# Shaping a minibinder for a TrbG/VirB9 family protein

The target is a TrbG/VirB9 family P-type conjugative transfer protein from Ferrovum. Its binding site combines strands bearing aromatic and acidic side chains with neighboring loops and a short helical stretch.

Target sequence: MFPWSGVMAMGWARAGWCLCALLLTQAADSDPVGPTRTQVQVYDSEVPTEILTVPGVPTDLQLAPHEKITGLALGDTLQWRVEELPGHLFLKPLRPDLFTAGTLVTNLRVYSLVLRSTTPQGPWVMRVRWILDEEKSLSSPSGKTIHLFSLIPRRVHTHYTIKGDAEFRPLEVFDDGRFTWIDMGHPQVLPAVFMVDAEGSRLVNYLLHPPYFVVQRLMPRFLLKLGGTEVEVINPDYGKSSEAQGEVPEQKP

Starting binder, 67 residues: NSPAVDALEEELIRTFARDPEEQKRQIRRKLKELRASGDDSEEAKEKHALLLILSVAHVEAMELQNQ

The predicted pose of the binder on its target:
């Protein structure tokens, strides 16, 4: 169970979340429009909540204003990413066609969950809320700290070649299939990043997340430049299948 | 995963629940140790991948908190 599964979902700009009602229709990989992607269900302790999800979209399970998560158990901890925030549980599947059951325990009640994943064309939801009649709370004897998260099996690709010597030479470069992560260690300087392809080299933007520079794309080759010094980084597997590299693929889902 | 990788995963999850910044430090330290060891075993590669995945997740969690 991994504590970080909502990180991908929340890695999109903070402004995106603040404007969610509008920007989600633009930023999501799907075309659904409007609030029909919200599931509202009357809470019933004997009726599981079935939730349809889609890869790439964190589904927000919204709890009551003073409700605190005290535990989460998922049947599948490898294919589902979770992120917990005060009053919210975000769930995201790695792939379509997944199924698992779960139990969410709070200081007030227990939620039985049935989680499914579908494709962007399917009936997935962005948000789940429950209608709660009264304050029917389950006694949570411990009130203990919530720990949870499914660590979603991700592949990272680490087969990069770094050429050149400079104080800003990366310790390591890897990608997660979408973004290039450049481990700068303790950078004293901020070199420019140039992507190099058949058309030449051009400056690319990057995010600073110490100790990382994060470029929001994959690149076949790039240069780190400062003054007259440069370091070249090459991805020899660029454009090849997702089975190249780093983490040996396990059983397929 | 090997038992050692599962144990590492559990350790890091428990650390996050208690102190996310300590988990970040723990991940960095373990990455440094793996790089220095030169260990090419399958287990070391699995630990390495796990640590990188958790680093990505940590960055994304921090982005959420800073909204």
């Amino acid at each position: 169970m991994f504590p970080w599964s909502g990180v991908m979902a929340m890695g999109w700009a903070r402004a995106g979340w603040c404007l969610c009602a509008l920007l989600l229709t633009q930023a999501a990989d799907s075309d659904p429009v409007g609030p029909t992607r919200t599931q509202v269900q009357v809470y019933d302790s004997e009726v599981p909540t079935e939730i349809l999800t889609v890869p790439g979209v964190p589904t927000d399970l919204q709890l009551a204003p003073h409700e605190k998560i005290t535990g989460l158990a998922l049947g599948d901890t490898l294919q589902w990413r979770v992120e917990e925030l005060p009053g919210h549980l975000f769930l995201k599947p790695l792939r379509p066609d997944l199924f698992t059951a779960g139990t969410l325990v709070t200081n007030l009640r227990v939620y039985s969950l049935v989680l499914r994943s579908t494709t962007p064309q399917g009936p997935w939801v962005m948000r789940v809320r429950w209608i709660l009649d009264e304050e029917k709370s389950l006694s949570s004897p411990s009130g203990k700290t919530i720990h949870l998260f499914s660590l979603i099996p991700r592949r990272v690709h680490t087969h990069y070649t770094i050429k050149g010597d400079a104080e800003f030479r990366p310790l390591e470069v890897f990608d997660d299939g979408r973004f290039t992560w450049i481990d700068m260690g303790h950078p004293q300087v901020l070199p420019a990043v140039f992507m190099v392809d058949a058309e030449g080299s051009r400056l690319v933007n990057y995010l600073l997340h110490p100790p990382y520079f994060v470029v929001q794309r994959l690149m076949p080759r790039f240069l780190l430049k400062l003054g007259g010094t440069e370091v070249e980084v090459i991805n020899p597997d660029y454009g090849k299948s997702s089975e190249a590299q780093g983490e040996v693929p396990e059983q397929k889902p | 995963n090997s038992p050692a990788v599962d144990a590492l995963e559990e350790e890091l999850i428990r650390t996050f629940a208690r102190d996310p910044e300590e988990q970040k430090r723990q991940i960095r330290r373990k990455l440094k140790e793996l790089r220095a060891s030169g260990d090419d075993s399958e287990e070391a590669k699995e630990k390495h991948a796990l640590l990188l995945i958790l680093s990505v997740a940590h960055v994304e969690a921090m982005e959420l908190q800073n909204q």

The binder lays helix 3 across target F174, W181 and Y212, while arginines on helix 2 pair with target E172 and D183. All structures and effects described here come from computer prediction, not measurement. Each round makes one mutation in the current lead, the best binder so far.

## Round 1: L52F

Binder L52, on helix 3, rests against target V156, E172 and F174. What happens with phenylalanine there?

L52F is a far poorer predicted binder, and the starting design stays. No reliable pose emerges, so the contacts offer no explanation, though the ring may be too bulky for the space.

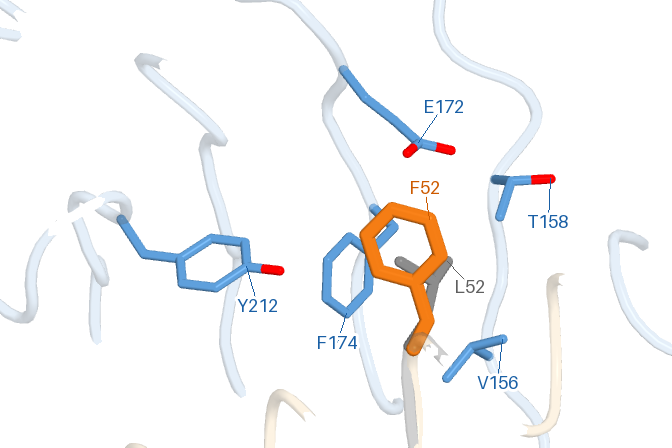
L52F laid onto the earlier pose, with the old side chain gray, the new one orange, and target V156, E172 and F174 among the residues in blue. In every panel, a dashed line is a polar contact in that particular model; the text goes by what most predictions agree on, which may be fewer bonds.

## Round 2: V56F

One turn along, binder V56 touches target F174 and W181. How does an aromatic ring fare beside these two?

V56F scores far below the current lead and is dropped. The binder cannot be placed with confidence. Plausibly, compact valine lets the helix lie closer to the target than phenylalanine can.

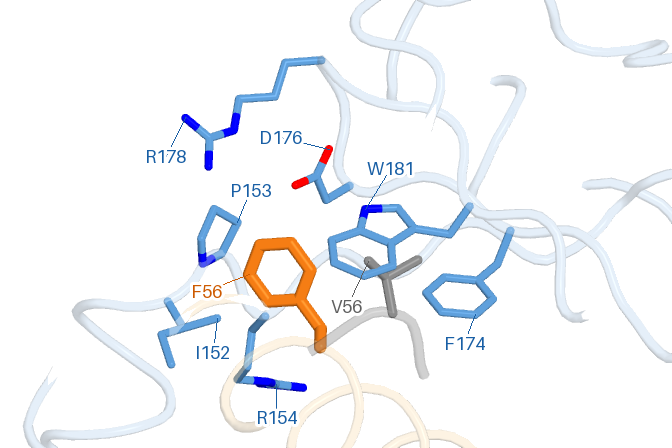
V56F with target P153, F174 and W181.

## Round 3: A49W

Binder A49, on helix 3, only grazes target V156. What does a much larger side chain do?

A49W is predicted to be advantageous and becomes the current lead. In a different pose, W49 lies against target P249, E250 and Q251 and hydrogen-bonds to the P249 backbone. The indole probably helps by covering surface beyond alanine's reach.

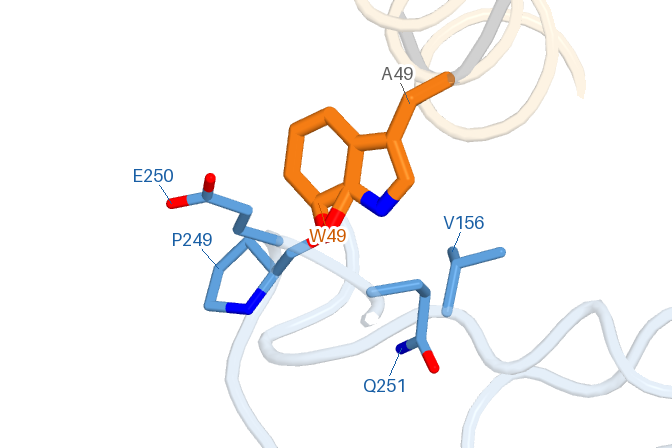
A49W in the new pose, with target V156, P249, E250 and Q251.

## Round 4: L52F

With W49 in place, binder L52 still contacts target V156, E172 and F174. How does L52F behave in this background?

It is strongly disfavored by the calculation, again without a dependable pose, so leucine stays. The same result in two backgrounds suggests a local limit on size or shape.

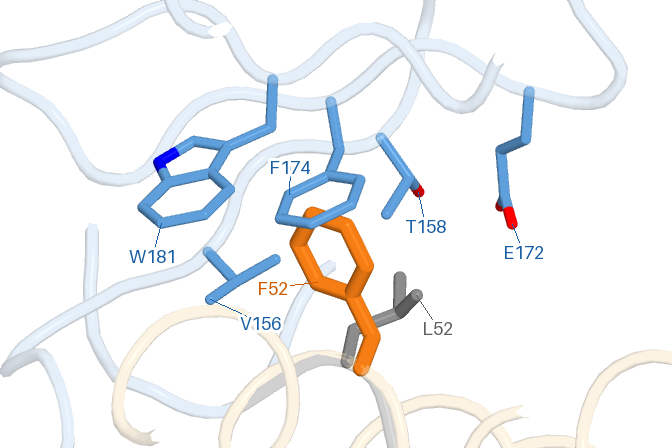
L52F laid onto the earlier pose, near target V156, E172 and F174.

## Round 5: Q65L

Binder Q65, near the end of helix 3, has no lasting contact with the target. Does leucine make a difference?

Q65L is a better predicted binder and joins A49W in the current lead. L65 meets target T145. As the pose shifts, binder E9, I13 and F16 gain contacts with target R154, F149 and T145 respectively, while binder A57 leaves target L151. The benefit may come from both nonpolar packing and closer engagement of helix 1.

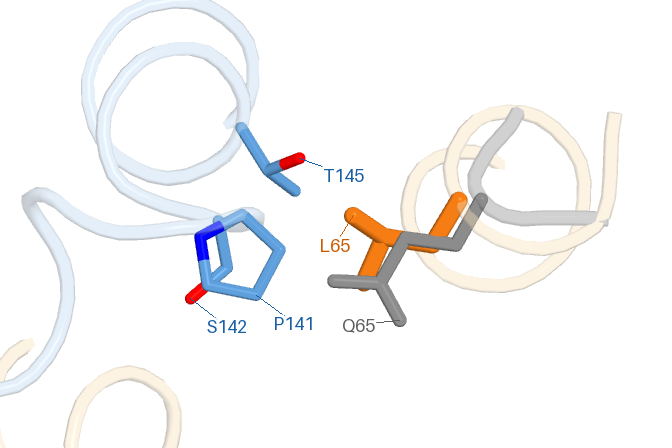
Q65L in the new pose, with target P141, S142 and T145.

## Round 6: H48R

Binder H48, on helix 3, hydrogen-bonds to target E172. What if arginine faces that acid instead?

H48R scores below the current lead and is set aside. R48 forms a salt bridge with E172 and touches target T158, but the binder moves, and its E9 and I53 lose target R154. Accommodating the longer side chain may cost more than the new contacts return.

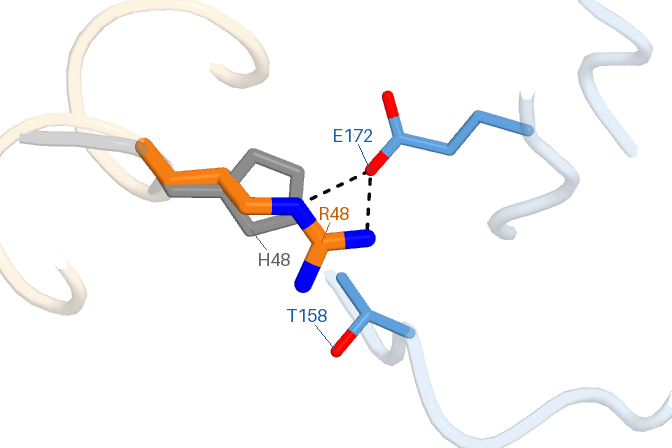
H48R in the new pose, with target T158 and E172.

## Round 7: A61E

Binder A61, on helix 3, lightly brushes target F149. How does glutamate fare here?

A61E is predicted to be highly damaging, so alanine remains. E61 makes only faint contact with target L151. Binder L64 loses target L148, and binder E60 switches its salt bridge from target R178 to R154. A charge probably sits poorly beside this hydrophobic stretch.

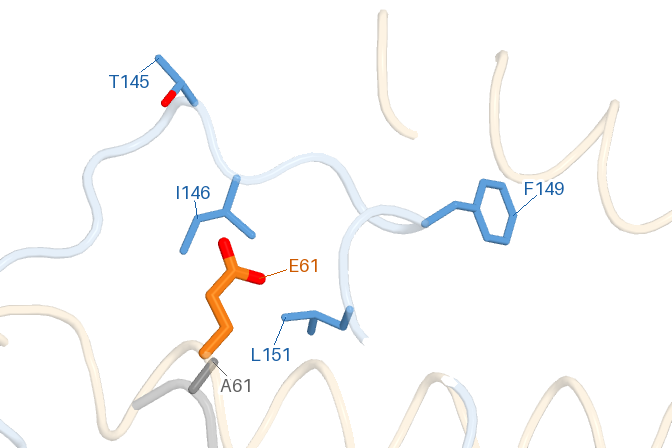
A61E with target T145, I146, F149 and L151.

## Round 8: L31V

Binder L31, on helix 2, just reaches target Y212. What follows from shortening it to valine?

L31V is a poorer predicted binder and is not kept. V31 has no consistent target contact, and the pose shifts. Valine's shorter reach or weaker preference for helices could be responsible.

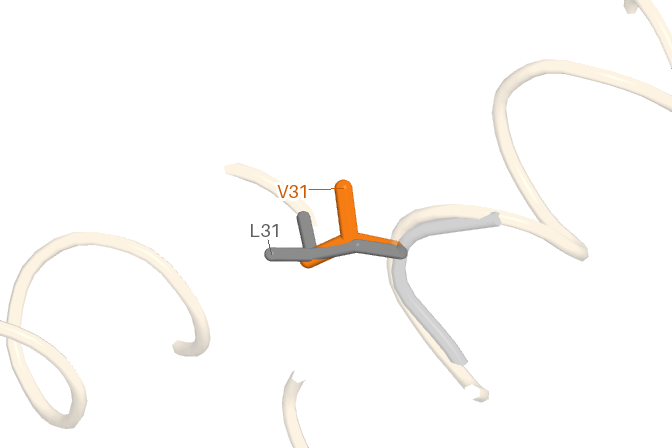
L31V in the new pose, with no target residue close enough to draw.

## Round 9: L31F

What if binder L31, with its marginal contact to target Y212, grows into phenylalanine?

The calculation disfavors L31F, and the current lead stands. F31 merely skims target E172 and Y212 in a shifted pose. The contacts explain little, but with smaller and larger replacements both behind, leucine may best fit the binder's own packing.

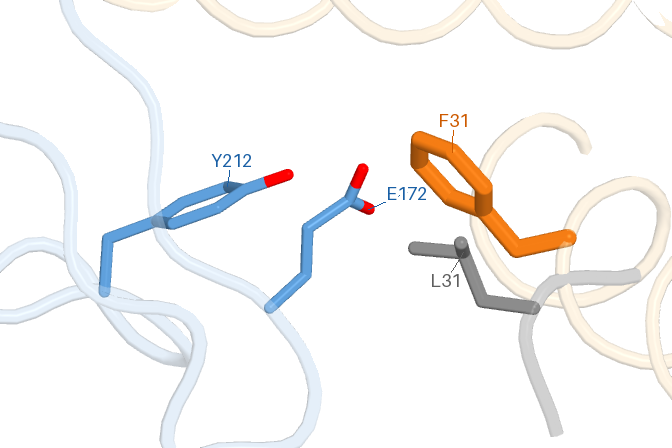
L31F with target E172 and Y212.

## Round 10: S55W

Binder S55, on helix 3, sits against target Y212 and hydrogen-bonds to it. How does tryptophan compare?

S55W scores below the current lead, so serine stays. W55 contacts target W181, P211 and Y212 but lacks serine's hydrogen bond, and binder K24 loses its bond to the target P210 backbone. The large ring likely nudges the binder out of position.

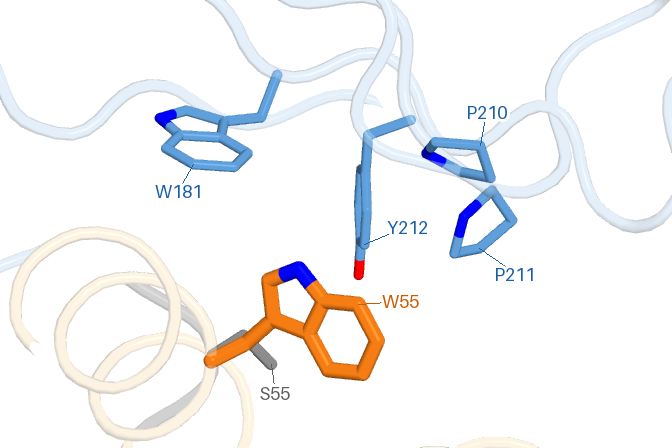
S55W in the new pose, with target W181, P210, P211 and Y212.

## Round 11: L54K

Binder L54, on helix 3, leans on target F149. What is the effect of lysine?

L54K is a much poorer predicted binder and is discarded. With no trustworthy pose, the reason is uncertain, but burying a charge against a nonpolar surface is usually costly.

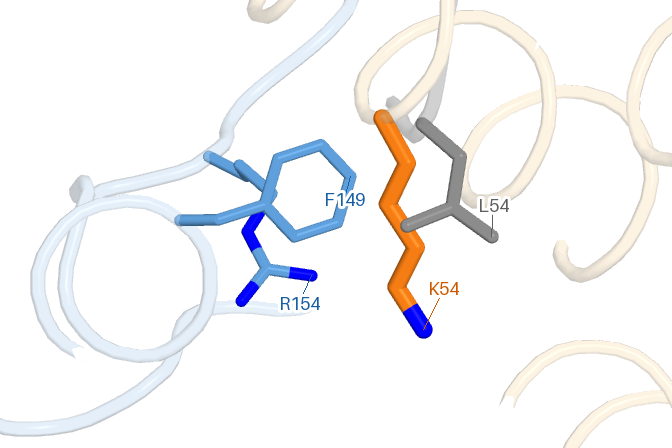
L54K laid onto the earlier pose, near target F149 and R154.

## Round 12: I53R

Binder I53, on helix 3, contacts R154 and V156 in a target loop. What does arginine do here?

I53R is favored by the calculation and enters the current lead alongside A49W+Q65L. R53 runs along target I152 through V156 and hydrogen-bonds to the backbone of P153 and R154. The pose adjusts, bringing binder I13 and L54 onto target I152. A long, flexible side chain seems to follow this loop better than branched isoleucine.

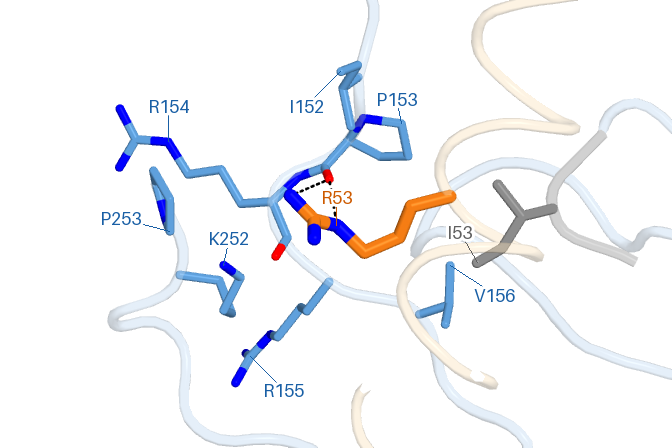
I53R with target I152, P153, R154, R155 and V156.

## Round 13: L54N

Binder L54 now rests on target I152. How does asparagine, polar but uncharged, fare?

L54N falls far below the current lead, and leucine is retained. N54 hardly reaches target L148, and binder I13 and R53 both lose target I152. Together with L54K, this suggests that the position needs a hydrophobic side chain.

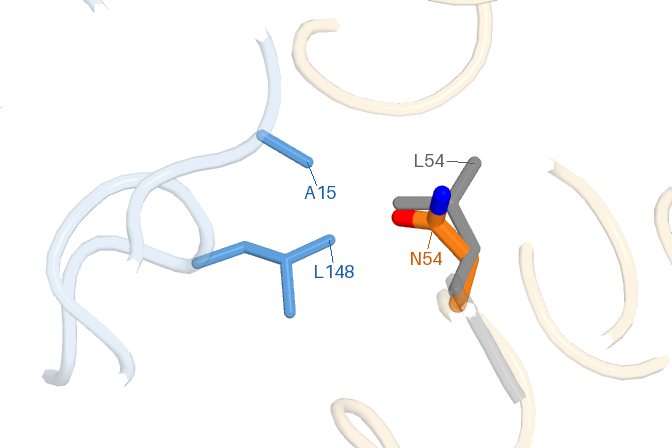
L54N in the new pose, with target A15 and L148.

## Round 14: E60Q

Binder E60, on helix 3, forms a salt bridge with target R178 but lies near the negative target D176. What does removing its charge do?

E60Q is predicted to be tolerated, with no clear gain, so E60 stays. Q60 only brushes target L151. The lost attraction and the relieved repulsion may roughly cancel.

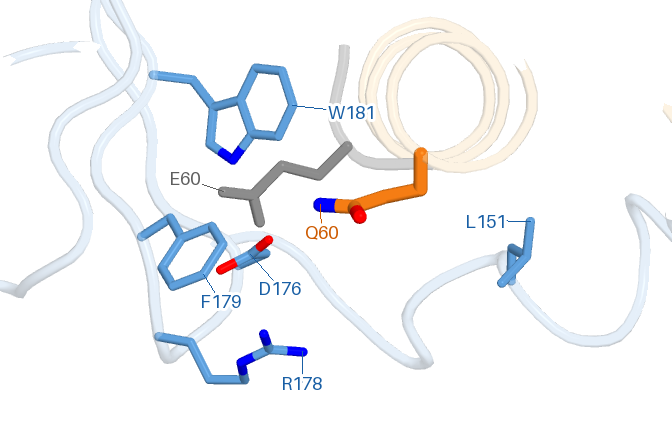
E60Q with target L151, D176 and R178.

## Round 15: F16L

Binder F16, on helix 1, lies against target L148. Does exchanging its ring for leucine matter?

F16L scores about level with the current lead and is not adopted. L16 keeps the L148 contact, which suggests that nonpolar surface matters more here than aromaticity.

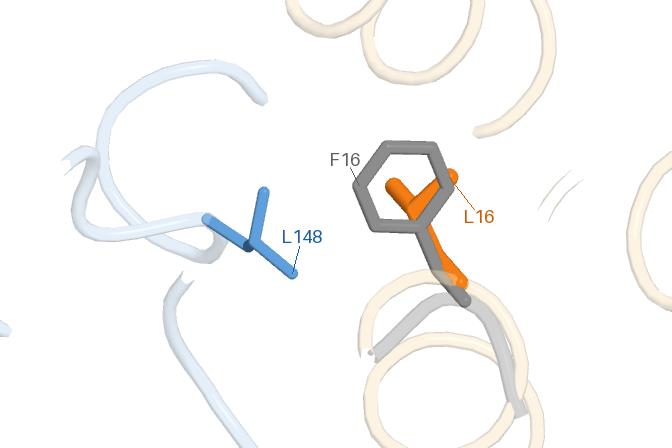
F16L in the new pose, with target L148.

## Round 16: N1S

Binder N1, in the loop that starts the chain, has no stable target partner. What does serine change?

Predicted binding is essentially unchanged, and N1 is kept. S1 also lacks a steady contact, which likely explains the result. Elsewhere, target R129 gains a salt bridge with binder E10 but also comes near the like-charged binder R14.

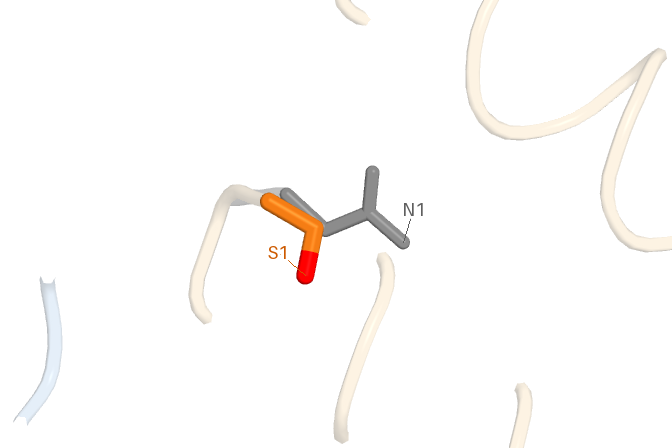
N1S in the new pose, with no target residue near enough to show.

## Round 17: R53M

Binder R53 lines target I152 through V156 and hydrogen-bonds to that loop's backbone. How does methionine compare?

R53M is about as good a predicted binder, and the current lead keeps arginine. M53 touches target I152, P153, R155 and V156 without the hydrogen bonds. Arginine's advantage over isoleucine therefore probably owes more to reach and packing than to charge or hydrogen bonding.

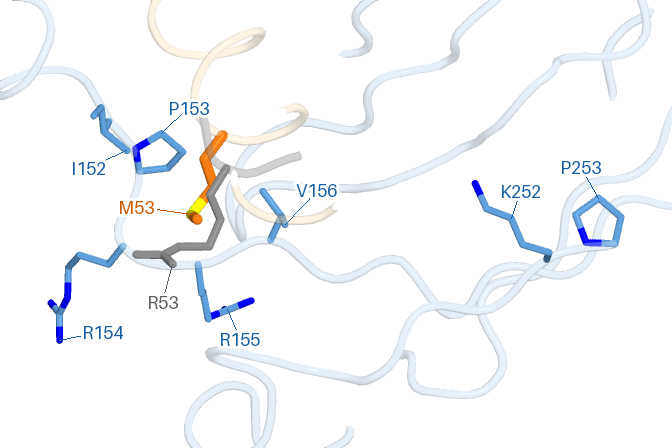
R53M with target I152, P153, R154, R155 and V156.

## Round 18: L64Q

Binder L64, late in helix 3, touches target I146 and L151. What happens with polar glutamine?

The calculation rates L64Q about the same, leaving the current lead in place. Q64 keeps both contacts, perhaps using its methylene groups while the amide stays exposed to water.

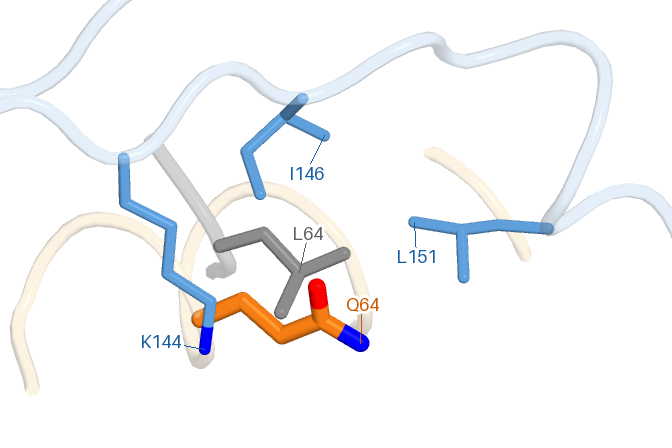
L64Q with target K144, I146 and L151.

## The best design and what the target wants

The best design carries A49W+I53R+Q65L. It is a far better predicted binder than the start, and its interface is modelled with confidence.

Final sequence: NSPAVDALEEELIRTFARDPEEQKRQIRRKLKELRASGDDSEEAKEKHWLLLRLSVAHVEAMELLNQ

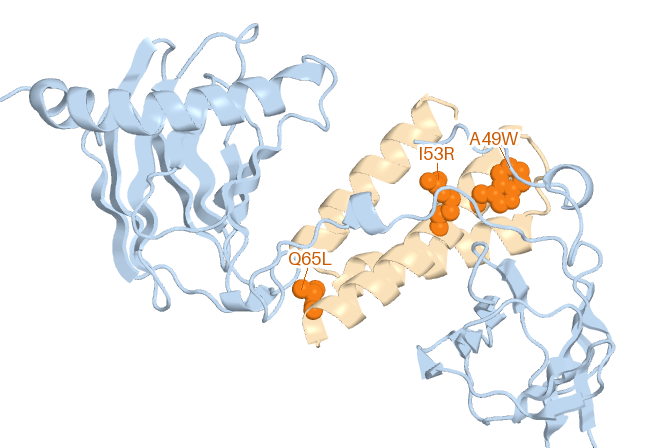
The final complex, with the target pale blue, the binder pale orange and the side chains of A49W+I53R+Q65L as orange spheres.

The predictions favor a helix with modestly sized side chains over the target's strands. Binder L52, S55, V56 and V59 cover target F174, W181, H209 and Y212. Polar contacts surround them: binder R28 and R35 pair with target D183, binder R35 and H48 with target E172, and binder E63 with target H209.

Larger or more hydrophobic side chains are favored toward the target's loops. In the final pose, binder W49 meets target V156 and V248, and binder L65 meets target S137 and I146. Binder position 53 suits a long side chain, either arginine or methionine, while L54 supplies nonpolar contact with target I152. Binder positions 1, 16, 60 and 64 accept the replacements tried.

The predictions argue against large rings at binder positions 52, 55 and 56, polar or charged residues at 54, and glutamate at 61. They also prefer histidine to arginine at 48, and leucine to either valine or phenylalanine at 31.